The binder covers a loop-rich surface of a nitrous oxide reduction protein from Bacillaceae. This patch mixes exposed methionines, prolines and aromatic rings with polar side chains and accessible backbone, and the binder, a helical miniprotein of 91 residues, lays its second and third helices across it.

Target sequence: MRKILVYFIGIIILSGCAGTQSFEPVEINPEIDVCEICNMSIAHENYATEIISSEGDVFKFDDIGCMVEFLEKDKSLAKDKVAKQFVRDSETGEWLELKDAFHAFHPEFWTPMANGIVTFKDQERAESYMKEQGKGELYNYERFLKHQWSWKQ

Starting binder sequence: SKEKALKLMEEFSKELMEIAKENLDEEARLLVRLTARDVENQFEINGPKGRLIKPALLKFRHVLDVVVEAFSEEDRELVFSRYDEIKALVQ

A model of the two together, with the target as the first chain:
Amino acid sequence: MRKILVYFIGIIILSGCAGTQSFEPVEINPEIDVCEICNMSIAHENYATEIISSEGDVFKFDDIGCMVEFLEKDKSLAKDKVAKQFVRDSETGEWLELKDAFHAFHPEFWTPMANGIVTFKDQERAESYMKEQGKGELYNYERFLKHQWSWKQ
Amino acid sequence: SKEKALKLMEEFSKELMEIAKENLDEEARLLVRLTARDVENQFEINGPKGRLIKPALLKFRHVLDVVVEAFSEEDRELVFSRYDEIKALVQ
């Protein structure tokens, strides 16, 4: 296991430290990865989310609601220690930063933990999803931050 | 009880995975296995009154609703009957 700082011998040493500070999403293995909050399998990969701390620790969740609960309710990681929050486009599985994501919200939209927030890379896809469903509210990041979570009352 | 719920769920999972082996591709079988395993784990760890058993059952039910379209009518009826039996323990 590499330390943050490694000695440099040949090519292998040059790259030893960079990986722990890259703040890139880590791929999910659904057979072994479990949600940090609920300890359930991350079975629906396109709904998975991740937090990367400023120290390079990776926290994995089975959906966006568990990620928010980790920071806001459980408070296992201080918010000023968060380097990145990653979500996936629910249709394509593409990783993207939470702050760049759009969402379609309705309490009846299916999500693994029943929060009803379905994530998309593009606003147009979120709008198309809501049109197909005949309901929902479009969220950008600013509106997402104001979402009323069921555990908040 | 916790032991009764876990035993019934383990028996259901075994029966379900035999049906899935004959009718589903590998990706669908994985989803069934993982979501059923989550229900089993919640029964084992926290019992039928645990905070997370209902979410686990809902996630499992969602997968079942999709995959049973590939099952025979007889197997579909069996699967939902067993699911309802398990759900009844969670009240």
């Amino acid at each position: 296991m590499r330390k943050i700082l490694v000695y440099f011998i040949g090519i292998i040493i040059l790259s030893g430290c960079a990986g722990t500070q890259s703040f890139e999403p880590v791929e999910i293995n659904p057979e072994i990865d479990v949600c940090e909050i609920c300890n359930m399998s991350i079975a629906h990969e396109n709904y998975a989310t991740e937090i990367i701390s400023s120290e390079g620790d990776v926290f994995k969740f089975d959906d966006i609601g568990c990620m928010v609960e980790f920071l806001e309710k459980d408070k296992s990681l201080a918010k000023d220690k968060v380097a990145k929050q990653f979500v996936r486009d629910s249709e394509t599985g593409e990783w993207l930063e939470l702050k760049d994501a759009f969402h379609a919200f309705h309490p009846e939209f299916w999500t693994p933990m029943a929060n009803g927030i379905v994530t998309f890379k593009d606003q147009e896809r979120a709008e198309s999803y809501m049109k197909e469903q005949g309901k929902g509210e479009l969220y950008n990041y600013e509106r997402f931050l104001k979402h009323q979570w069921s555990w908040k009352q | 009880s916790k032991e009764k719920a876990l035993k019934l769920m383990e028996e259901f999972s075994k029966e379900l995975m035999e049906i899935a082996k004959e009718n589903l591709d590998e990706e669908a079988r994985l989803l069934v296995r993982l979501t059923a395993r989550d229900v089993e784990n919640q029964f084992e760890i926290n019992g039928p009154k645990g905070r997370l058993i209902k979410p686990a059952l809902l996630k499992f039910r969602h997968v079942l609703d999709v995959v049973v379209e590939a099952f025979s009518e007889e197997d579909r009826e069996l699967v939902f009957s067993r699911y309802d039996e398990i759900k009844a323990l969670v009240q």

Each effect described here rests on how a structure prediction model rates the interface, so structures and outcomes alike are computed, not measured.

At the outset, the binder's second helix meets target Pro30, Glu31, Met40, Ser41 and Ala43. Its third helix runs from target Cys38 and Met40 toward Trp110, Pro112 and Met113. All substitutions are in the binder, and each mutant is built on and compared with the reference, meaning the best design up to that point.

## Mutant 1: Leu52Phe

With Leu52Phe, predicted affinity increases. Leucine at this position in the third helix lies against target Cys38 and Met40, and phenylalanine keeps both while reaching Met113. Aromatic rings pair well with sulfur-containing side chains, which probably explains the gain. Nearby, binder Gln42 acquires a hydrogen bond to the backbone of target Cys38, and binder Arg51 forms a salt bridge with target Glu69, although it also approaches the like-charged Lys73. This mutant becomes the reference.

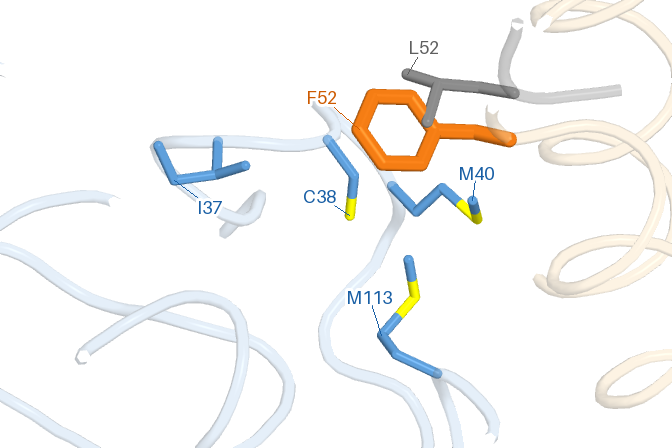
Leu52Phe, with the old side chain in gray, the new one in orange, and target Ile37, Cys38, Met40 and Met113 in blue. In every panel, a dashed line is a polar contact in that particular model; only those that persist from model to model count as bonds in the text.

## Mutant 2: Ser13Arg

Ser13Arg leaves predicted affinity essentially unchanged. The position is in the first helix, where neither serine nor the much longer arginine makes lasting contact with the target. The added charge seems to have no partner, and the substitution is not kept.

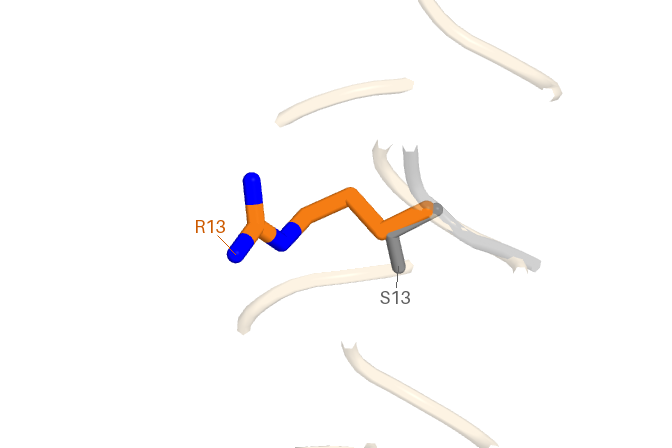
Ser13Arg, with no target residue near enough to be drawn.

## Mutant 3: Leu34Phe and Arg51Met

Together, Leu34Phe and Arg51Met give a large predicted loss. Leu34, in the second helix, nestles among target Pro30, Ser41 and Ala43. Phenylalanine touches Pro30 and Glu31 instead, as though the ring cannot fit the same space. Methionine at loop position 51 gives up the salt bridge to target Glu69, and the binder's Leu30 contact and Gln42 hydrogen bond disappear too. Either substitution could be responsible.

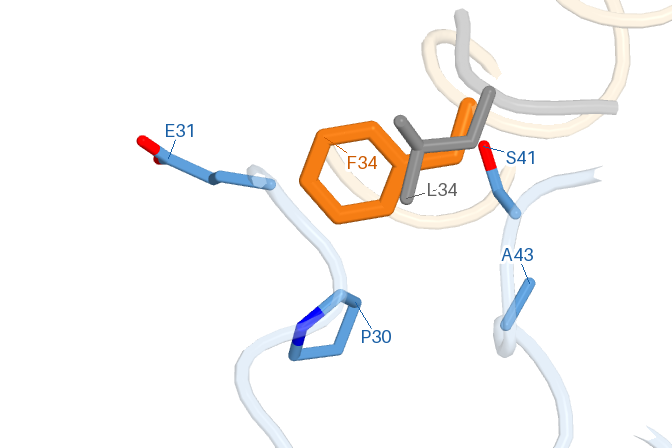
Leu34Phe beside target Pro30, Glu31, Ser41 and Ala43.

## Mutant 4: Asp38Pro and Lys59His

The mutant carrying Asp38Pro and Lys59His is expected to be a much weaker binder. In the reference, binder Asp38 hydrogen-bonds to the side chain and backbone of target Ser41, while Lys59 bonds to that residue's backbone and pairs with target Asp62. The mutant cannot be placed on the target reliably, so its contacts are unknown. Proline may disrupt the second helix as well as removing the carboxylate, and histidine is shorter than lysine and usually uncharged.

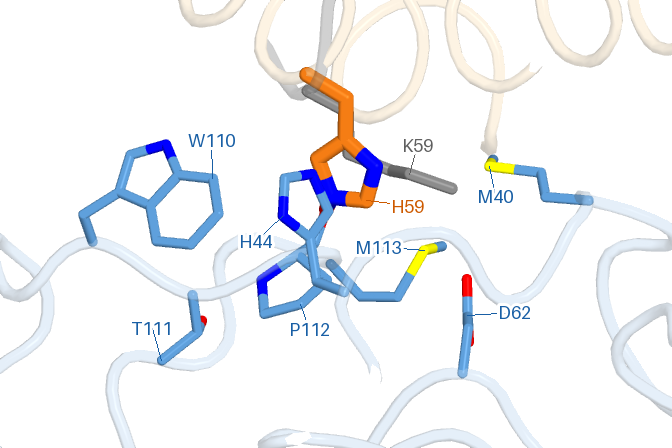
Lys59His among target Met40, His44, Asp62, Trp110 and Pro112.

## Mutant 5: Leu34Phe and Phe52Tyr

Predicted affinity decreases sharply when Leu34Phe is combined with Phe52Tyr. Tyrosine preserves the contacts with target Cys38, Met40 and Met113 and adds a hydrogen bond to Glu69. Phe34 again leaves target Ser41 and Ala43 for Glu31. That recurring shift makes position 34 the likelier cause, though neither substitution is tested alone.

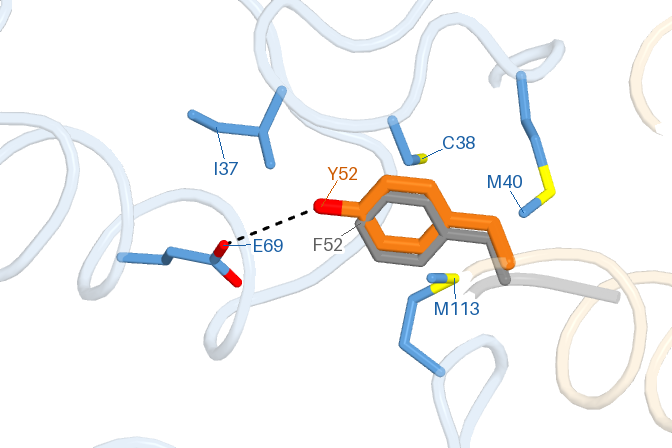
Phe52Tyr with target Ile37, Cys38, Met40, Glu69 and Met113.

## Mutant 6: Gln42Ser

The predicted effect of Gln42Ser is neutral. Glutamine reaches from the second helix to the backbone of target Cys38 and rests against Met40, whereas the shorter serine does neither. These interactions apparently contribute little, perhaps because an exposed hydrogen bond competes with water. The reference keeps Gln42.

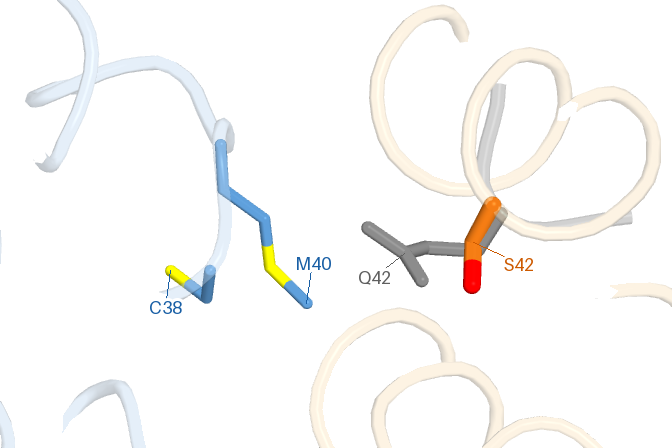
Gln42Ser next to target Cys38 and Met40.

## Mutant 7: Phe52Trp and Phe80Tyr

Phe52Trp with Phe80Tyr brings neither a predicted gain nor a loss. Tryptophan covers target Cys38, Met40 and Met113 and extends to Ile37, while position 80, in the fourth helix, stays off the interface. There seems to be room for a larger ring at position 52, with no evident reward. Neither substitution is carried forward.

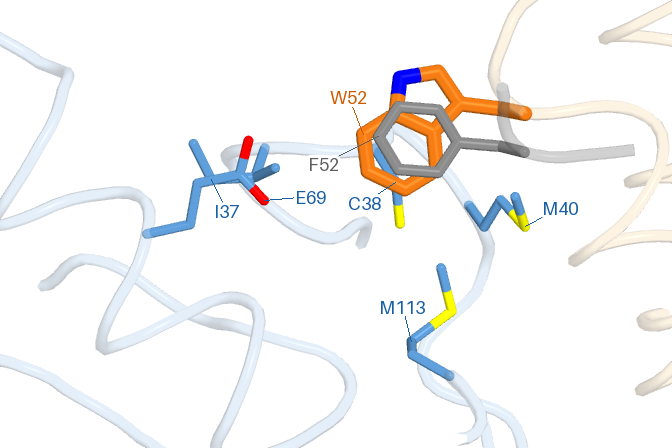
Phe52Trp against target Ile37, Cys38, Met40, Glu69 and Met113.

## Mutant 8: Leu31Arg and Ala56Ile

For Leu31Arg plus Ala56Ile, the predicted effect is strongly negative. Leu31, in the second helix, makes a nonpolar contact with target Ala43, which arginine abandons for His44. In the third helix, isoleucine meets target Met40 just as alanine does. Lost hydrophobic contact at position 31 and crowding at position 56 are both plausible causes.

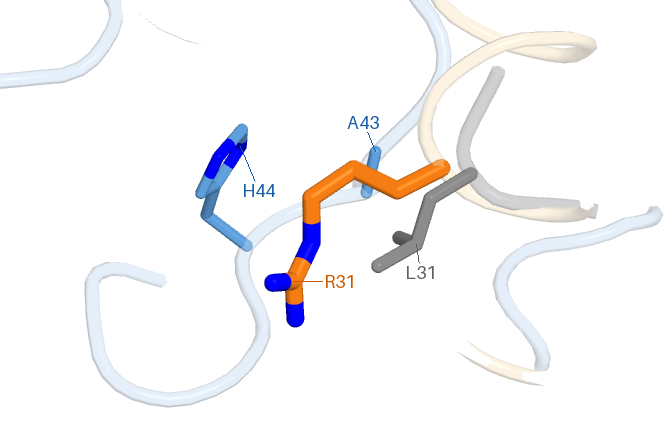
Leu31Arg near target Ala43 and His44.

## Mutant 9: Leu30Asn and Ala56Met

Leu30Asn and Ala56Met produce a predicted loss. Asparagine drops the contact that leucine makes from the second helix with target Glu31, although binder Leu34 and Arg37 now reach that residue. Met56 still touches only target Met40. As with isoleucine, extra bulk here finds no new partner, but its effect cannot be separated from that of the accompanying substitution.

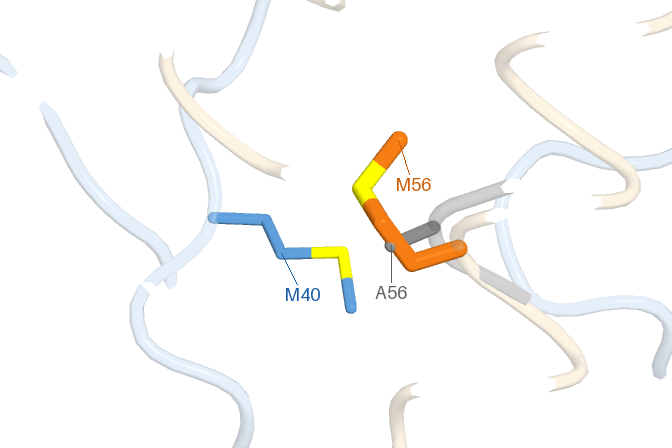
Ala56Met facing target Met40.

## Mutant 10: Asn41Thr and Phe60Leu

With Asn41Thr and Phe60Leu, the design is expected to be a stronger binder. Neither original residue holds on to the target. Thr41, in the second helix, only grazes target Asn39, and Leu60, in the third, makes no persistent contact. Elsewhere, binder Arg51 gains target Trp151, while Phe52 loses Met40.

These contacts do not readily explain the gain, which may come from a small adjustment in how the helices sit together. Both substitutions join Phe52 in the new reference.

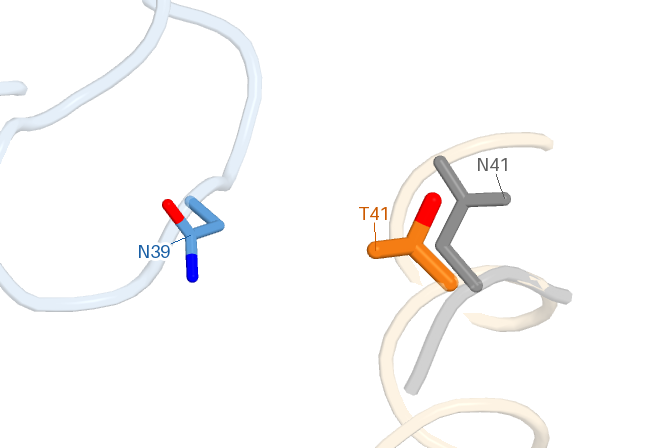
Asn41Thr alongside target Asn39.

## Mutant 11: Gln42Arg

Predicted affinity decreases with Gln42Arg. Arginine retains the hydrogen bond to the backbone of target Cys38 and the contact with Met40. Binder Lys59 recovers its salt bridge to target Asp62, which comes and goes between models, and Arg51 loses target Trp151. Since serine was tolerated in the earlier reference, the cost may lie in arginine's added bulk or charge, but the contacts leave this open.

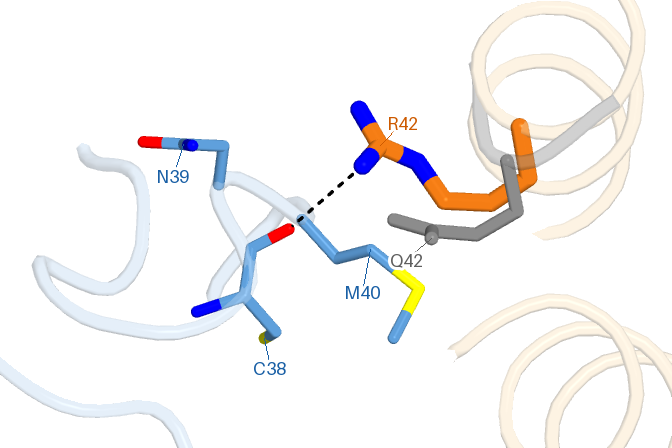
Gln42Arg beside target Cys38, Asn39 and Met40.

## Mutant 12: Leu34Ile and Phe52Asn

Pairing Leu34Ile with Phe52Asn results in a large predicted loss. Isoleucine keeps all of leucine's target partners, but asparagine only brushes target Cys38, Met40 and Met113. Binder Ala56 also loses target Met40, and Arg51 loses Trp151, despite polar contacts gained by Arg37 and Lys59. A small amide is a poor cover for a sulfur-rich patch, so position 52 is the main suspect, although isoleucine's different branching could contribute.

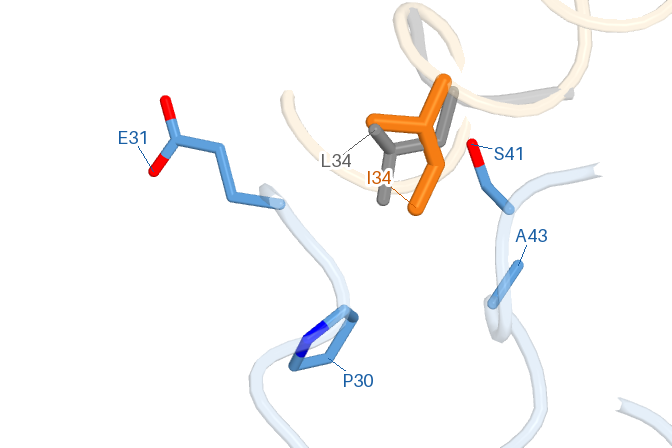
Leu34Ile among target Pro30, Glu31, Ser41 and Ala43.

## Mutant 13: Leu31Tyr and His62Arg

The predicted effect of Leu31Tyr with His62Arg is negative. Both keep their partners: target Ala43 for position 31, and target Trp110 for position 62 in the third helix. Binder Leu58 also reaches Trp110, but Leu34 slips off target Ala43. The bulkier tyrosine might disturb its neighbor, though the evidence for blaming either substitution is thin.

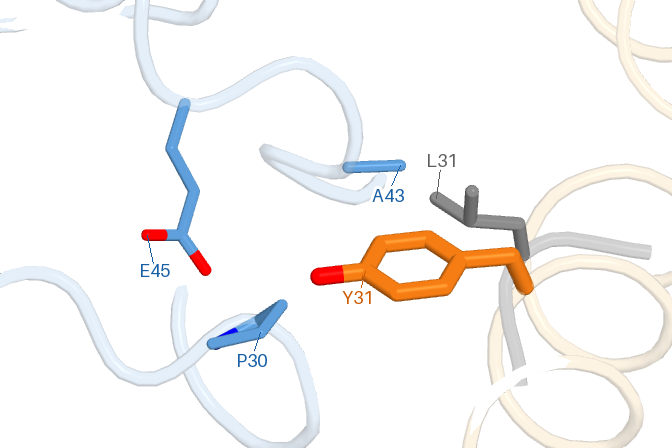
Leu31Tyr with target Pro30, Ala43 and Glu45.

## Mutant 14: Arg51Phe and Leu58Phe

Arg51Phe together with Leu58Phe is expected to make a weaker binder. In the third helix, Phe58 settles against target Trp110, Pro112 and Ala114, where leucine makes only glancing contact. Phe51, however, lets go of target Glu69 and Trp151, and binder Ala56 loses Met40. Any benefit from the ring at position 58 seems outweighed, possibly by the missing salt bridge at position 51.

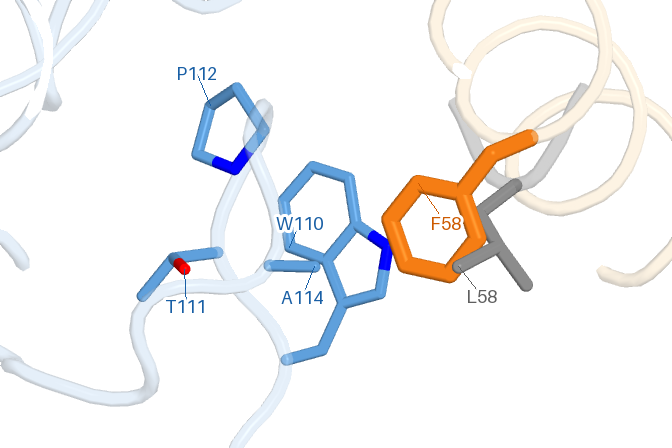
Leu58Phe against target Trp110, Thr111, Pro112 and Ala114.

## Mutant 15: Leu34Asp and Arg51Leu

With Leu34Asp and Arg51Leu, predicted affinity decreases greatly. Aspartate only skims target Pro30 and Ser41, and leucine cannot pair with target Glu69. Binder Leu30, Leu31 and Arg33 all lose their contacts, which suggests that this end of the second helix lifts away. A carboxylate in a largely nonpolar niche near target Glu31 could do that, although the loss of Arg51 may add to the damage.

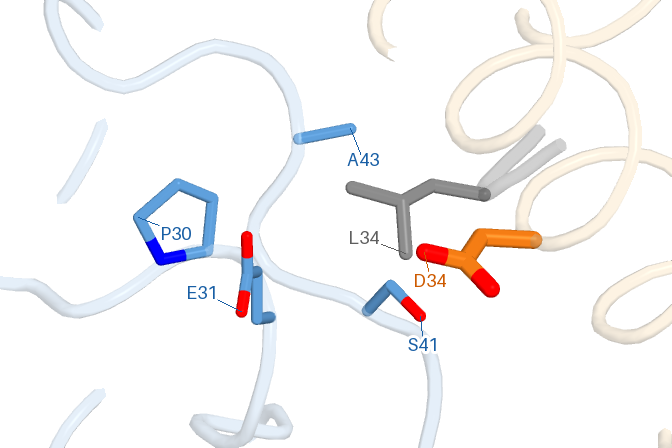
Leu34Asp near target Pro30, Glu31, Ser41 and Ala43.

## Mutant 16: Gln42Phe and Lys59Tyr

A large predicted loss follows from Gln42Phe and Lys59Tyr. Phe42 touches target Cys38 and Met40 without glutamine's hydrogen bond. Tyr59 trades lysine's bond to the backbone of target Ser41 for bonds to His44 and adds contact with Met40 and Trp110. Meanwhile, binder Phe52 shifts from target Met113 to Ile37. Broader contact is no guarantee of a better fit: the new rings may displace the binder, and tyrosine cannot form a salt bridge with target Asp62.

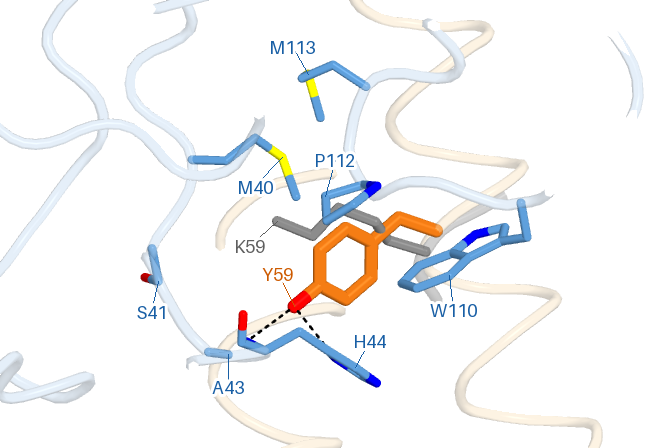
Lys59Tyr surrounded by target Met40, Ser41, His44, Trp110 and Pro112.

## Mutant 17: Pro55Val and Val66Pro

For Pro55Val with Val66Pro, the predicted effect is positive. Both lie in the third helix. Valine keeps proline's contact with target Met113, and position 66 stays clear of the target. Binder Arg51 loses target Trp151, Ala56 loses Met40, and Lys59 loses its bond to the Ser41 backbone, so the contacts do not account for the gain. Moving a proline from early in the helix to a later turn may change its shape favorably. Both substitutions are kept.

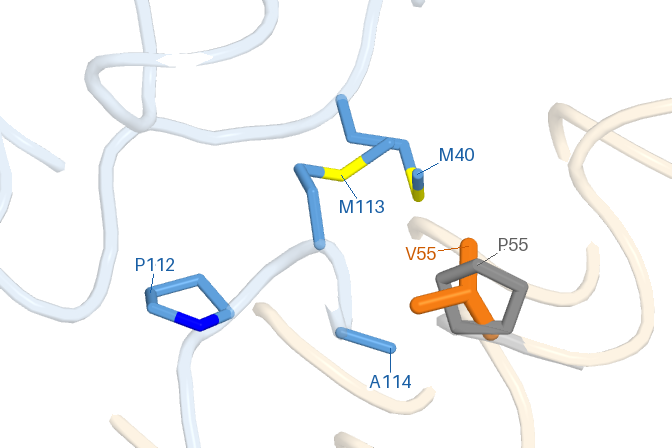
Pro55Val beside target Met40, Pro112, Met113 and Ala114.

## The resulting design

The best design overall is mutant 17, which carries Asn41Thr, Leu52Phe, Pro55Val, Phe60Leu and Val66Pro. It is expected to be a much stronger binder than the starting design, and its interface is modelled with confidence.

Final binder sequence: SKEKALKLMEEFSKELMEIAKENLDEEARLLVRLTARDVETQFEINGPKGRFIKVALLKLRHVLDPVVEAFSEEDRELVFSRYDEIKALVQ

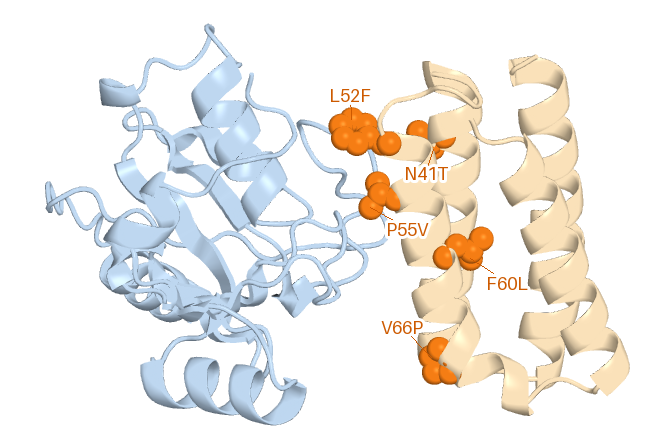
The whole final complex, with the target in pale blue, the binder in pale orange, and side chains that differ from the start as orange spheres.

## What this target wants from a binder

The predictions favor an aromatic ring at binder position 52, over target Cys38 and Met113. Phenylalanine is the only substitution that gives a predicted gain on its own, and tryptophan appears tolerated. They also favor medium-sized aliphatic side chains along the second helix, especially Leu34 against target Pro30, Ser41 and Ala43, flanked by Leu30 and Leu31. In the third helix, Val55 meets target Met113 and His62 meets Trp110.

Around this packing, the preferred designs keep polar partners in place: binder Asp38 and Arg37 hydrogen-bond to target Ser41, while binder Arg33, Arg51 and Lys59 pair with target Glu31, Glu69 and Asp62, respectively. Position 42 accepts glutamine or serine, but arginine there lowers predicted affinity.

The predictions also argue against a ring or a charge at position 34, a small polar residue at 52, proline at 38, extra bulk at 31 or 56, and uncharged replacements for Arg51 or Lys59. These cautions come from paired substitutions, so individual blame is uncertain. The gains with Thr41 plus Leu60 and Val55 plus Pro66 also come in pairs, and suggest that positions shaping the binder's helices deserve attention alongside those that touch the target.